Student: What are we starting from?

Tutor: The target is the N-terminal domain of a thiol:disulfide interchange protein, DsbD, from Flavobacteriaceae: MKPTFLFLTLSMFAFMGFSQEEYPVKWKQSSEAIDELTYSVQFEAQIDEPYHIYPQGANSGGMGMPTRFLFDENPNLIIIGSTEEKGVEESKSKPKSYYKKKVKFTQVVKLKEHTETTFKATVRFMACTKQMCLLPASKEFKIILGQ

The starting design is a 66-residue minibinder: PKYRVREGESVSKDGKFYNVRFRLSEIDNPENSVIFGTTKLTKEAAEKYIKAMSEFLKERIKELEQ

The two are predicted to dock like this:
């Protein structure tokens, strides 16, 4: 129960939860045209020590949670192939593999028509230490293509 | 395999901070387990964390048991 109703109520919702600690993963996005209609879109996780996140794939992360991308449907977009990943894997225990520090995910997409198109993606991910996993998180991306 | 979740909660001596822990384990192989949790939560944050983690773990078990 917070005593003040005015401006602190809005701020309080923004900072509730994990006390003084922000989630230890930050994301960057970029895109590059491969040709007139085809784009390479990159999503890069930057991961604070001592945390790690997991590769994609149904069984990655053991009983934790694999990283998973969801792409919104768009009538002008075609998703080409799978989301590729590249990073420094570190695994001390079979069958676990995970990424520390940095990992880049790359998705190729193609426009049906050369017109301004918003590519929306959501990544679900979970940061863990060797001892404990945090609540899973999501990040939404909006990438403008066809400009 | 089948899985279960056990929840644990503790409160600091001064009553101000809550620690919450969930253990997800394989029923027939309980050494195969992972701990979810966080520490030093206010009471309100702990209640929200428990609700969110419980919902997540219910869905995660469905995925694992496929």
């Amino acid at each position: 129960m917070k005593p003040t109703f005015l401006f602190l109520t809005l701020s309080m919702f923004a900072f509730m939860g994990f006390s003084q600690e922000e989630y230890p993963v930050k994301w960057k996005q970029s895109s590059e045209a491969i040709d007139e209609l085809t784009y390479s879109v990159q999503f890069e996780a930057q991961i604070d020590e001592p945390y790690h996140i997991y590769p994609q794939g149904a069984n990655s992360g053991g009983m934790g949670m694999p990283t998973r991308f969801l792409f919104d449907e768009n009538p002008n977009l075609i998703i080409i192939g799978s989301t590729e990943e590249k990073g420094v894997e570190e695994s001390k225990s079979k069958p676990k593999s995970y990424y520390k520090k940095k990992v880049k995910f790359t998705q190729v997409v193609k426009l049906k028509e050369h017109t301004e198109t918003t590519f929306k993606a959501t990544v679900r991910f979970m940061a863990c230490t060797k001892q404990m996993c945090l609540l899973p998180a999501s990040k939404e991306f909006k990438i403008i293509l066809g400009q | 395999p089948k899985y279960r979740v056990r929840e644990g909660e503790s409160v600091s001596k001064d009553g101000k901070f809550y620690n919450v822990r969930f253990r997800l384990s394989e029923i027939d192989n309980p050494e195969n387990s992972v701990i979810f949790g966080t520490t030093k939560l206010t009471k309100e944050a702990a209640e929200k964390y428990i609700k969110a983690m419980s919902e997540f773990l219910k869905e995660r078990i469905k995925e694992l048991e496929q």

Structures and outcomes here all come from a predictive model, with nothing measured in a lab.

Student: How does the binder sit?

Tutor: Its third strand pairs with a target loop, I35 and G37 making backbone hydrogen bonds to target C133, while F36 rests against target M126 and C133. Binder Y3, L24, V34 and L64 surround target M63. Along the binder's helix, K48 and Y49 meet target M16 and F18, A52 and M53 touch target L135, and F56 lies against target M65, M126 and P136. Binder R60 hydrogen-bonds to the backbone of target G64.

Student: What happens with F36L and R60Y?

Tutor: The calculation strongly favors this candidate. L36 keeps the phenylalanine's partners, while Y60 hydrogen-bonds to the backbone of target M63, G64 and M65 and leans on M65. The pose shifts, and binder Y49 gains a hold on target L135. Tyrosine plausibly suits a methionine-rich loop with exposed backbone, offering both a ring and a hydroxyl, though neither change is tested alone. Both carry forward into the best design so far.

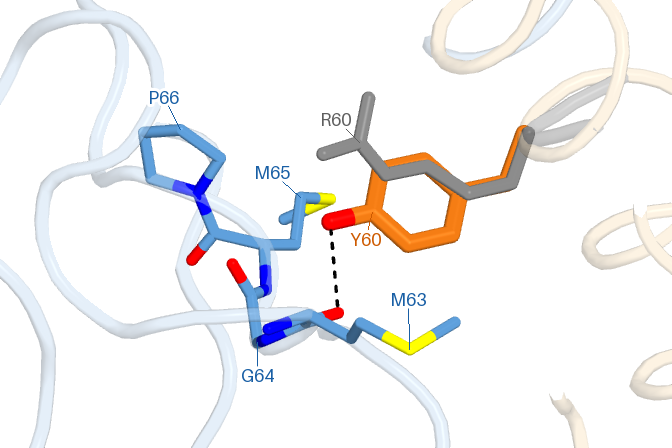
R60Y beside target M63, G64, M65 and P66, with the old side chain gray, the new one orange and target residues blue. These views use one predicted model apiece and draw its polar contacts as dashes; only those that persist from model to model count as bonds in the text.

Student: And Y49V, E59K, Y60F and E63R?

Tutor: They are expected to hurt badly. The binder adopts a different pose, where V49 loses target L135 and F60 only grazes target F5 and T9. K59 and R63 find no lasting partner. Phenylalanine lacks the hydroxyl that could anchor the ring to the loop, which may contribute.

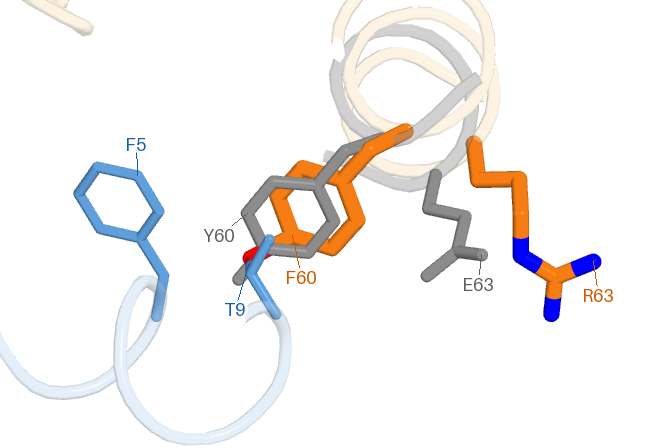
Y60F and E63R with target F5 and T9, the old binder overlaid on the new pose.

Student: What about I35V with L36V?

Tutor: The pair is heavily disfavored, and the model cannot place the binder reliably. I35 lay against target M132, and L36 against target M126 and C133. Valine may be too short at 36, but the effects cannot be separated here.

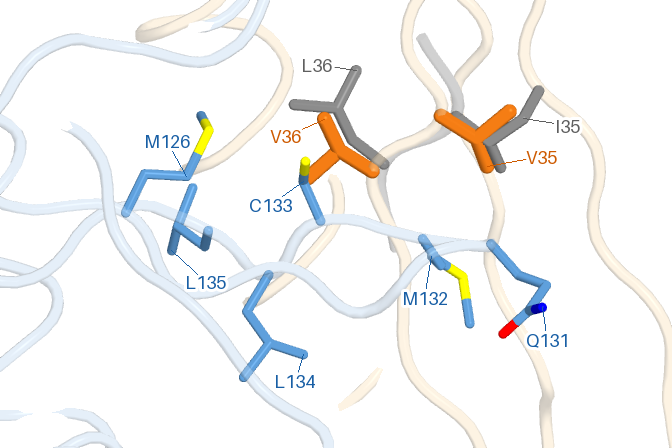
L36V and I35V overlaid on the earlier pose, near target M126, M132 and C133.

Student: N32I and F56H?

Tutor: These should hurt a great deal, and no dependable pose emerges. N32 touched target M63, while F56 sat among target M65, M126 and P136. Histidine is smaller and more polar, probably a poor match for that greasy patch.

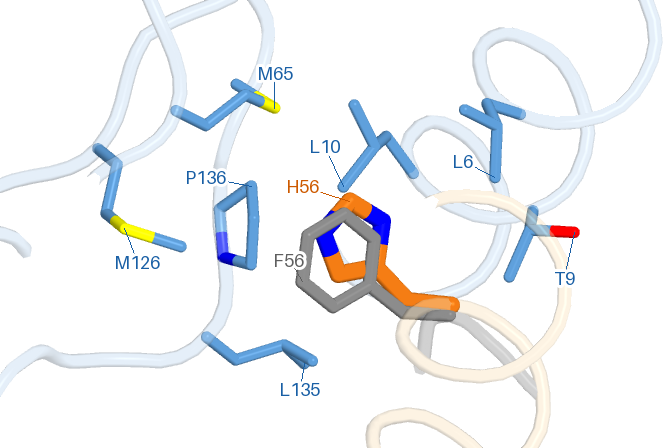
F56H overlaid on the earlier pose, near target M65, M126, L135 and P136.

Student: How do N32H, L36R, E59K and E63T fare?

Tutor: The calculation strongly disfavors them, leaving the placement uncertain. One suspect is arginine, which brings a charge to where leucine met the nonpolar target M126 and C133.

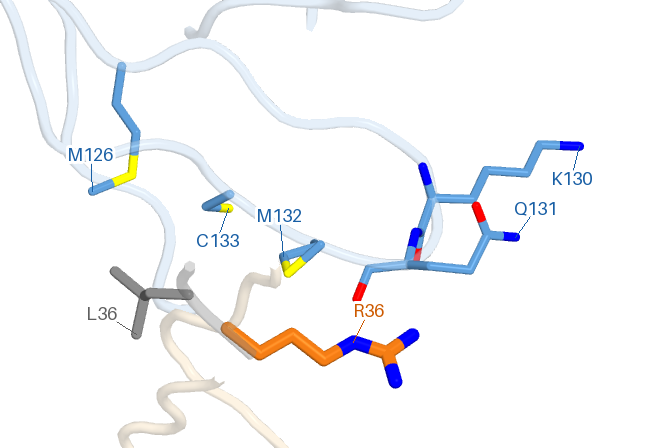
L36R overlaid on the earlier pose, near target M126, K130 and C133.

Student: What do K48W and E55H do?

Tutor: They are expected to do considerable harm. Neither position holds a steady target contact before or after. Binder Y60 loses its hydrogen bond to target G64, but the contacts hardly explain so large a drop.

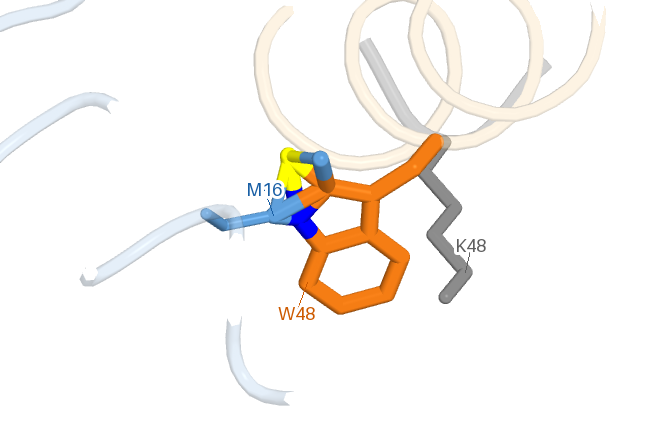
K48W with target M16.

Student: Y49G, Y60M, K62T and E63M?

Tutor: This set is sharply disfavored, with no trustworthy pose. It removes the tyrosines that hydrogen-bonded to target L135 and the target's M63–M65 loop. Glycine also tends to loosen a helix, so there are several possible causes.

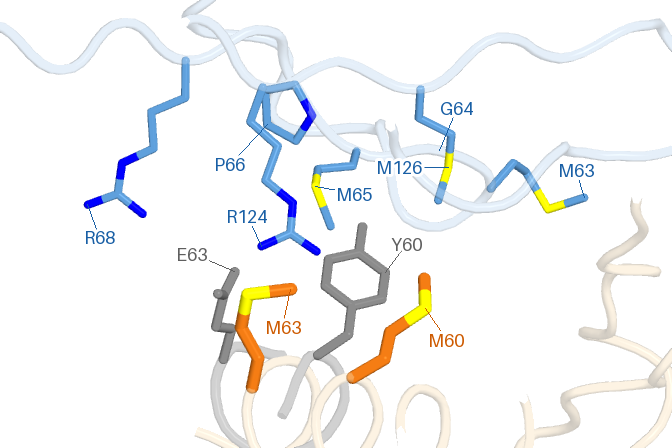
Y60M and E63M near target M63, G64, M65 and R68.

Student: What of Y3L, S25T, T39L and Y49I?

Tutor: A large loss is predicted, and the binder's position is unresolved. Y3 touched target M63, and Y49 reached target F18 and L135. The shorter replacements may not span those gaps.

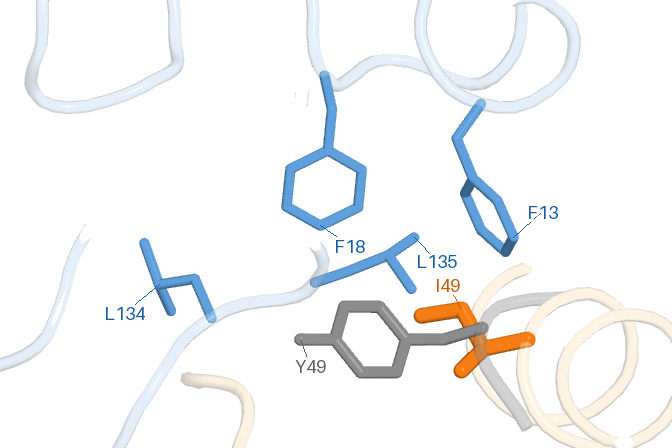
Y49I overlaid on the earlier pose, near target F18, L134 and L135.

Student: Suppose we make S33K, Y49R, A52D and Y60F.

Tutor: That is expected to hurt severely. In a shifted pose, K33 only brushes target M63, as serine did. R49 keeps target L135 without the hydrogen bond, and the charged D52 loses touch with that leucine. F60 still meets target M65 but makes no bonds to the loop's backbone, again suggesting that the hydroxyl matters.

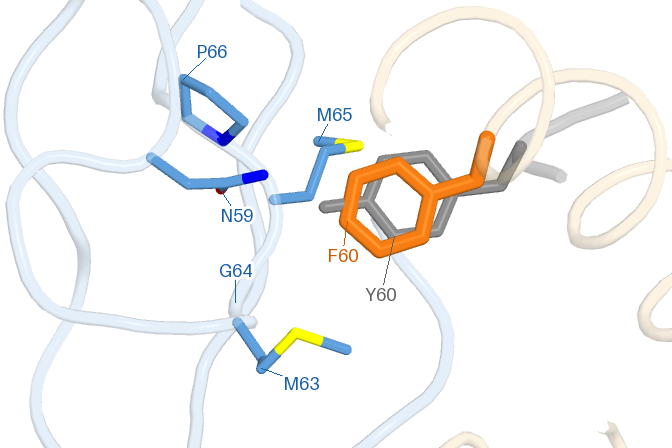
Y60F beside target M63, G64, M65 and P66.

Student: And Y3W, M53I, E55A and E63K?

Tutor: The calculation comes out firmly against them. I53 keeps target L135, and K63 hydrogen-bonds to the backbone of target G62 and G64 as the pose shifts. However, binder positions 3, 24 and 32 all release target M63. New contacts, including some with target L134 and L135, apparently do not compensate.

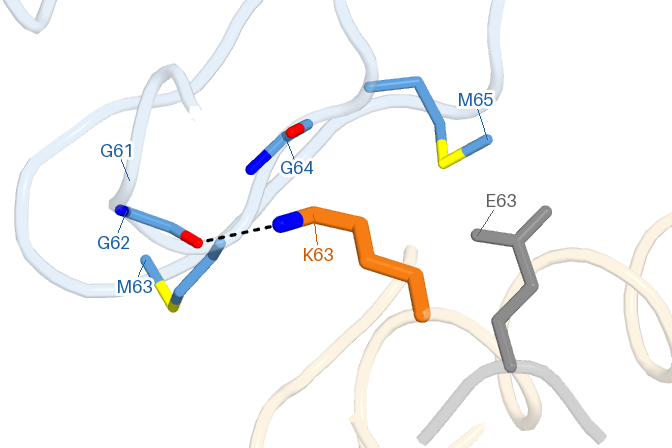
E63K near target G62, G64 and M65, the old binder overlaid on the new pose.

Student: What about G8E, T39N, K48E and Y60R?

Tutor: They are strongly disfavored. Only position 60 has steady target contacts. With the pose shifted, the restored arginine bonds to target G64 alone, loses the contact with target M65, and sits close to target R68, where like charges may repel.

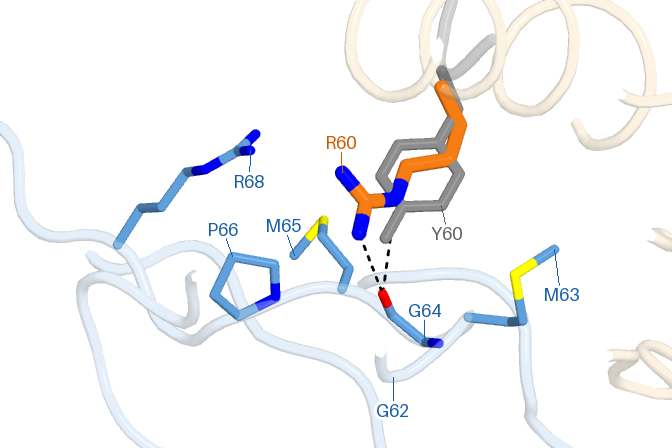
Y60R near target G64, M65 and R68.

Student: V20H, T38N, K48E and F56N?

Tutor: These are expected to hurt greatly, and the model finds no convincing arrangement. V20 and T38 only skimmed the target, so the likeliest cause is trading the F56 ring for a small polar amide amid nonpolar target residues.

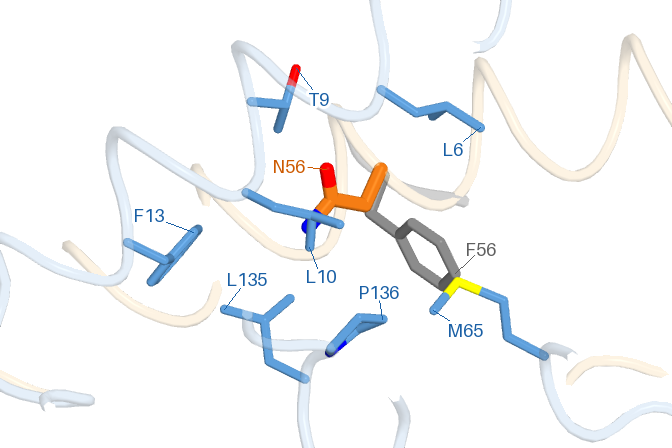
F56N overlaid on the earlier pose, near target M65, L135 and P136.

Student: How about I35F, L36P, T38V and L64M?

Tutor: The prediction is far less favorable. The binder docks differently, with F35 bonding to the backbone of target G62 instead of C133. P36 touches target M126, V38 target M132, and M64 target R68. Proline has no backbone NH and fits strands poorly, so it may disrupt the pairing.

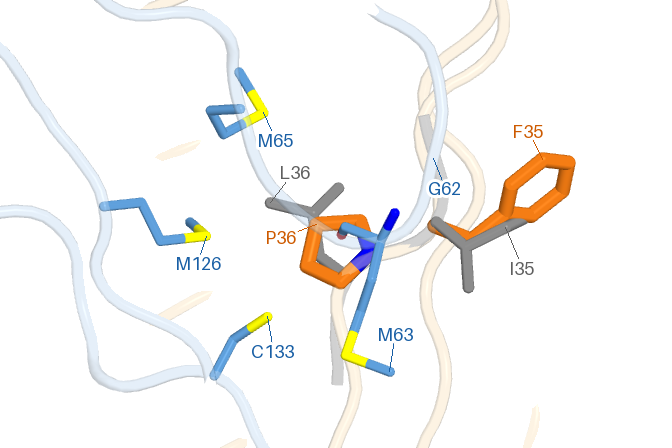
I35F and L36P with target G62, M126 and C133, the old binder overlaid on the new pose.

Student: N32A, S33M, L36M and E63Y?

Tutor: The calculation disfavors this candidate by a wide margin. A32 and M33 merely brush target M63, M36 keeps target M126 but loses C133, and Y63 gives up the glutamate's faint contact with target R68 and R124. These small losses may add up.

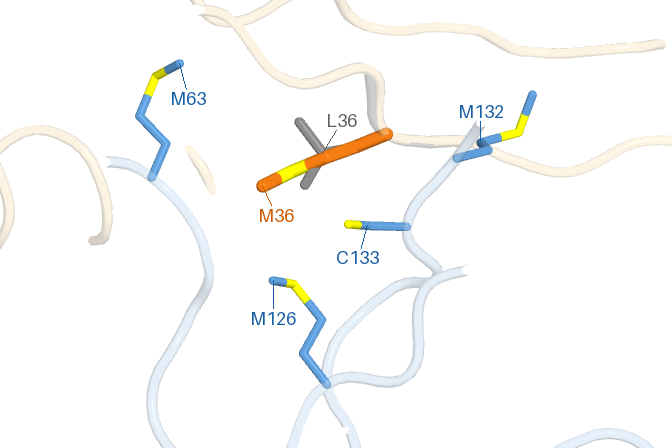
L36M near target M126, M132 and C133.

Student: What happens with L36T and T38V?

Tutor: They should hurt substantially, and no reliable pose appears. T38 was only marginally in contact with target M132 and L134, so suspicion falls on the short, polar threonine replacing leucine against target M126 and C133.

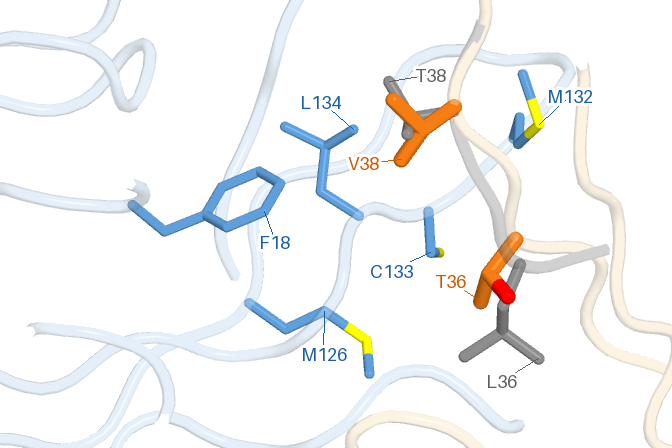
L36T and T38V overlaid on the earlier pose, near target M126, C133 and L134.

Student: And L24E with E63V?

Tutor: That pair is heavily disfavored, with the docking left in doubt. Glutamate puts a charge where leucine touched target M63, and valine removes an acid near target R68 and R124. Either could be costly.

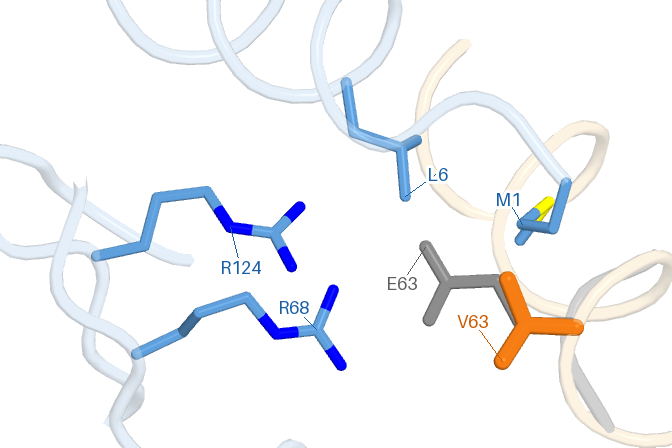
E63V overlaid on the earlier pose, near target R68 and R124.

Student: What do E7Q, V34M, I35V and Y49M do?

Tutor: They are expected to help, and this becomes the best design so far. Q7 stays clear of the target. The longer M34 keeps target M63 and C133 and also reaches M126, perhaps filling the space between them. V35 preserves isoleucine's contacts, which suggests that L36V was the problem in the earlier valine pair. M49 keeps target L135 while losing target F18 and the hydrogen bond, so tyrosine is not essential there. As the pose shifts, binder L36 gains target L134 and binder F56 gains target L135. No single change can claim the credit.

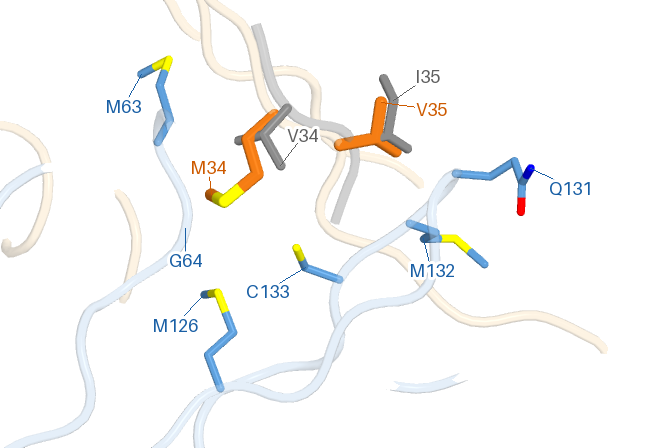
V34M and I35V near target M63, M126, M132 and C133.

Student: And L36M with M49L?

Tutor: The calculation disfavors them. M36 trades target C133 and L134 for M126 and L135, while L49 loses target L135, perhaps for lack of reach. Binder E63 gains a salt bridge to target R124, but binder F56 loses contact with that arginine.

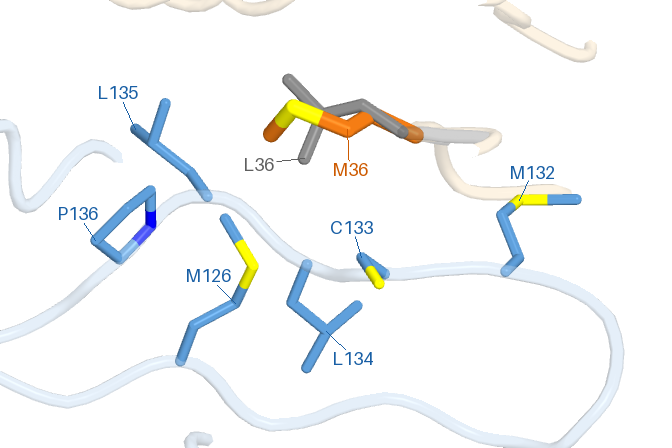
L36M near target M126, C133, L134 and L135, the old binder overlaid on the new pose.

Student: Which design comes out best overall?

Tutor: The one carrying E7Q, V34M, I35V, F36L, Y49M and R60Y. The calculation strongly favors it over the start, and its modelled interface is confident: PKYRVRQGESVSKDGKFYNVRFRLSEIDNPENSMVLGTTKLTKEAAEKMIKAMSEFLKEYIKELEQ

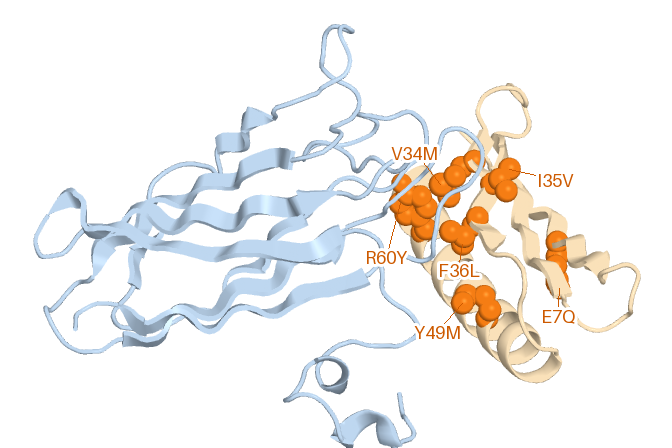
The final complex, with the target pale blue, the binder pale orange and the changed side chains as orange spheres.

Student: So what does this target want from a binder?

Tutor: The predictions favor an intact strand pairing with target C133 through binder positions 35 and 37, flanked by nonpolar side chains: methionine at 34, valine or isoleucine at 35, and leucine at 36. They also favor keeping Y3, L24 and N32 around target M63.

On the helix, they favor side chains that reach target L135 from 49 and 53, a nonpolar ring at 56, and tyrosine at 60 to engage the backbone of the target's M63–M65 loop. Glutamate at 63 suits target R68, forming a salt bridge with it in the final model.

They disfavor candidates with short, charged or proline residues at 36, polar ones at 56, acids at 24 or 52, or any tested replacement of Y60. Since changes always come in groups, each of these preferences is an inference.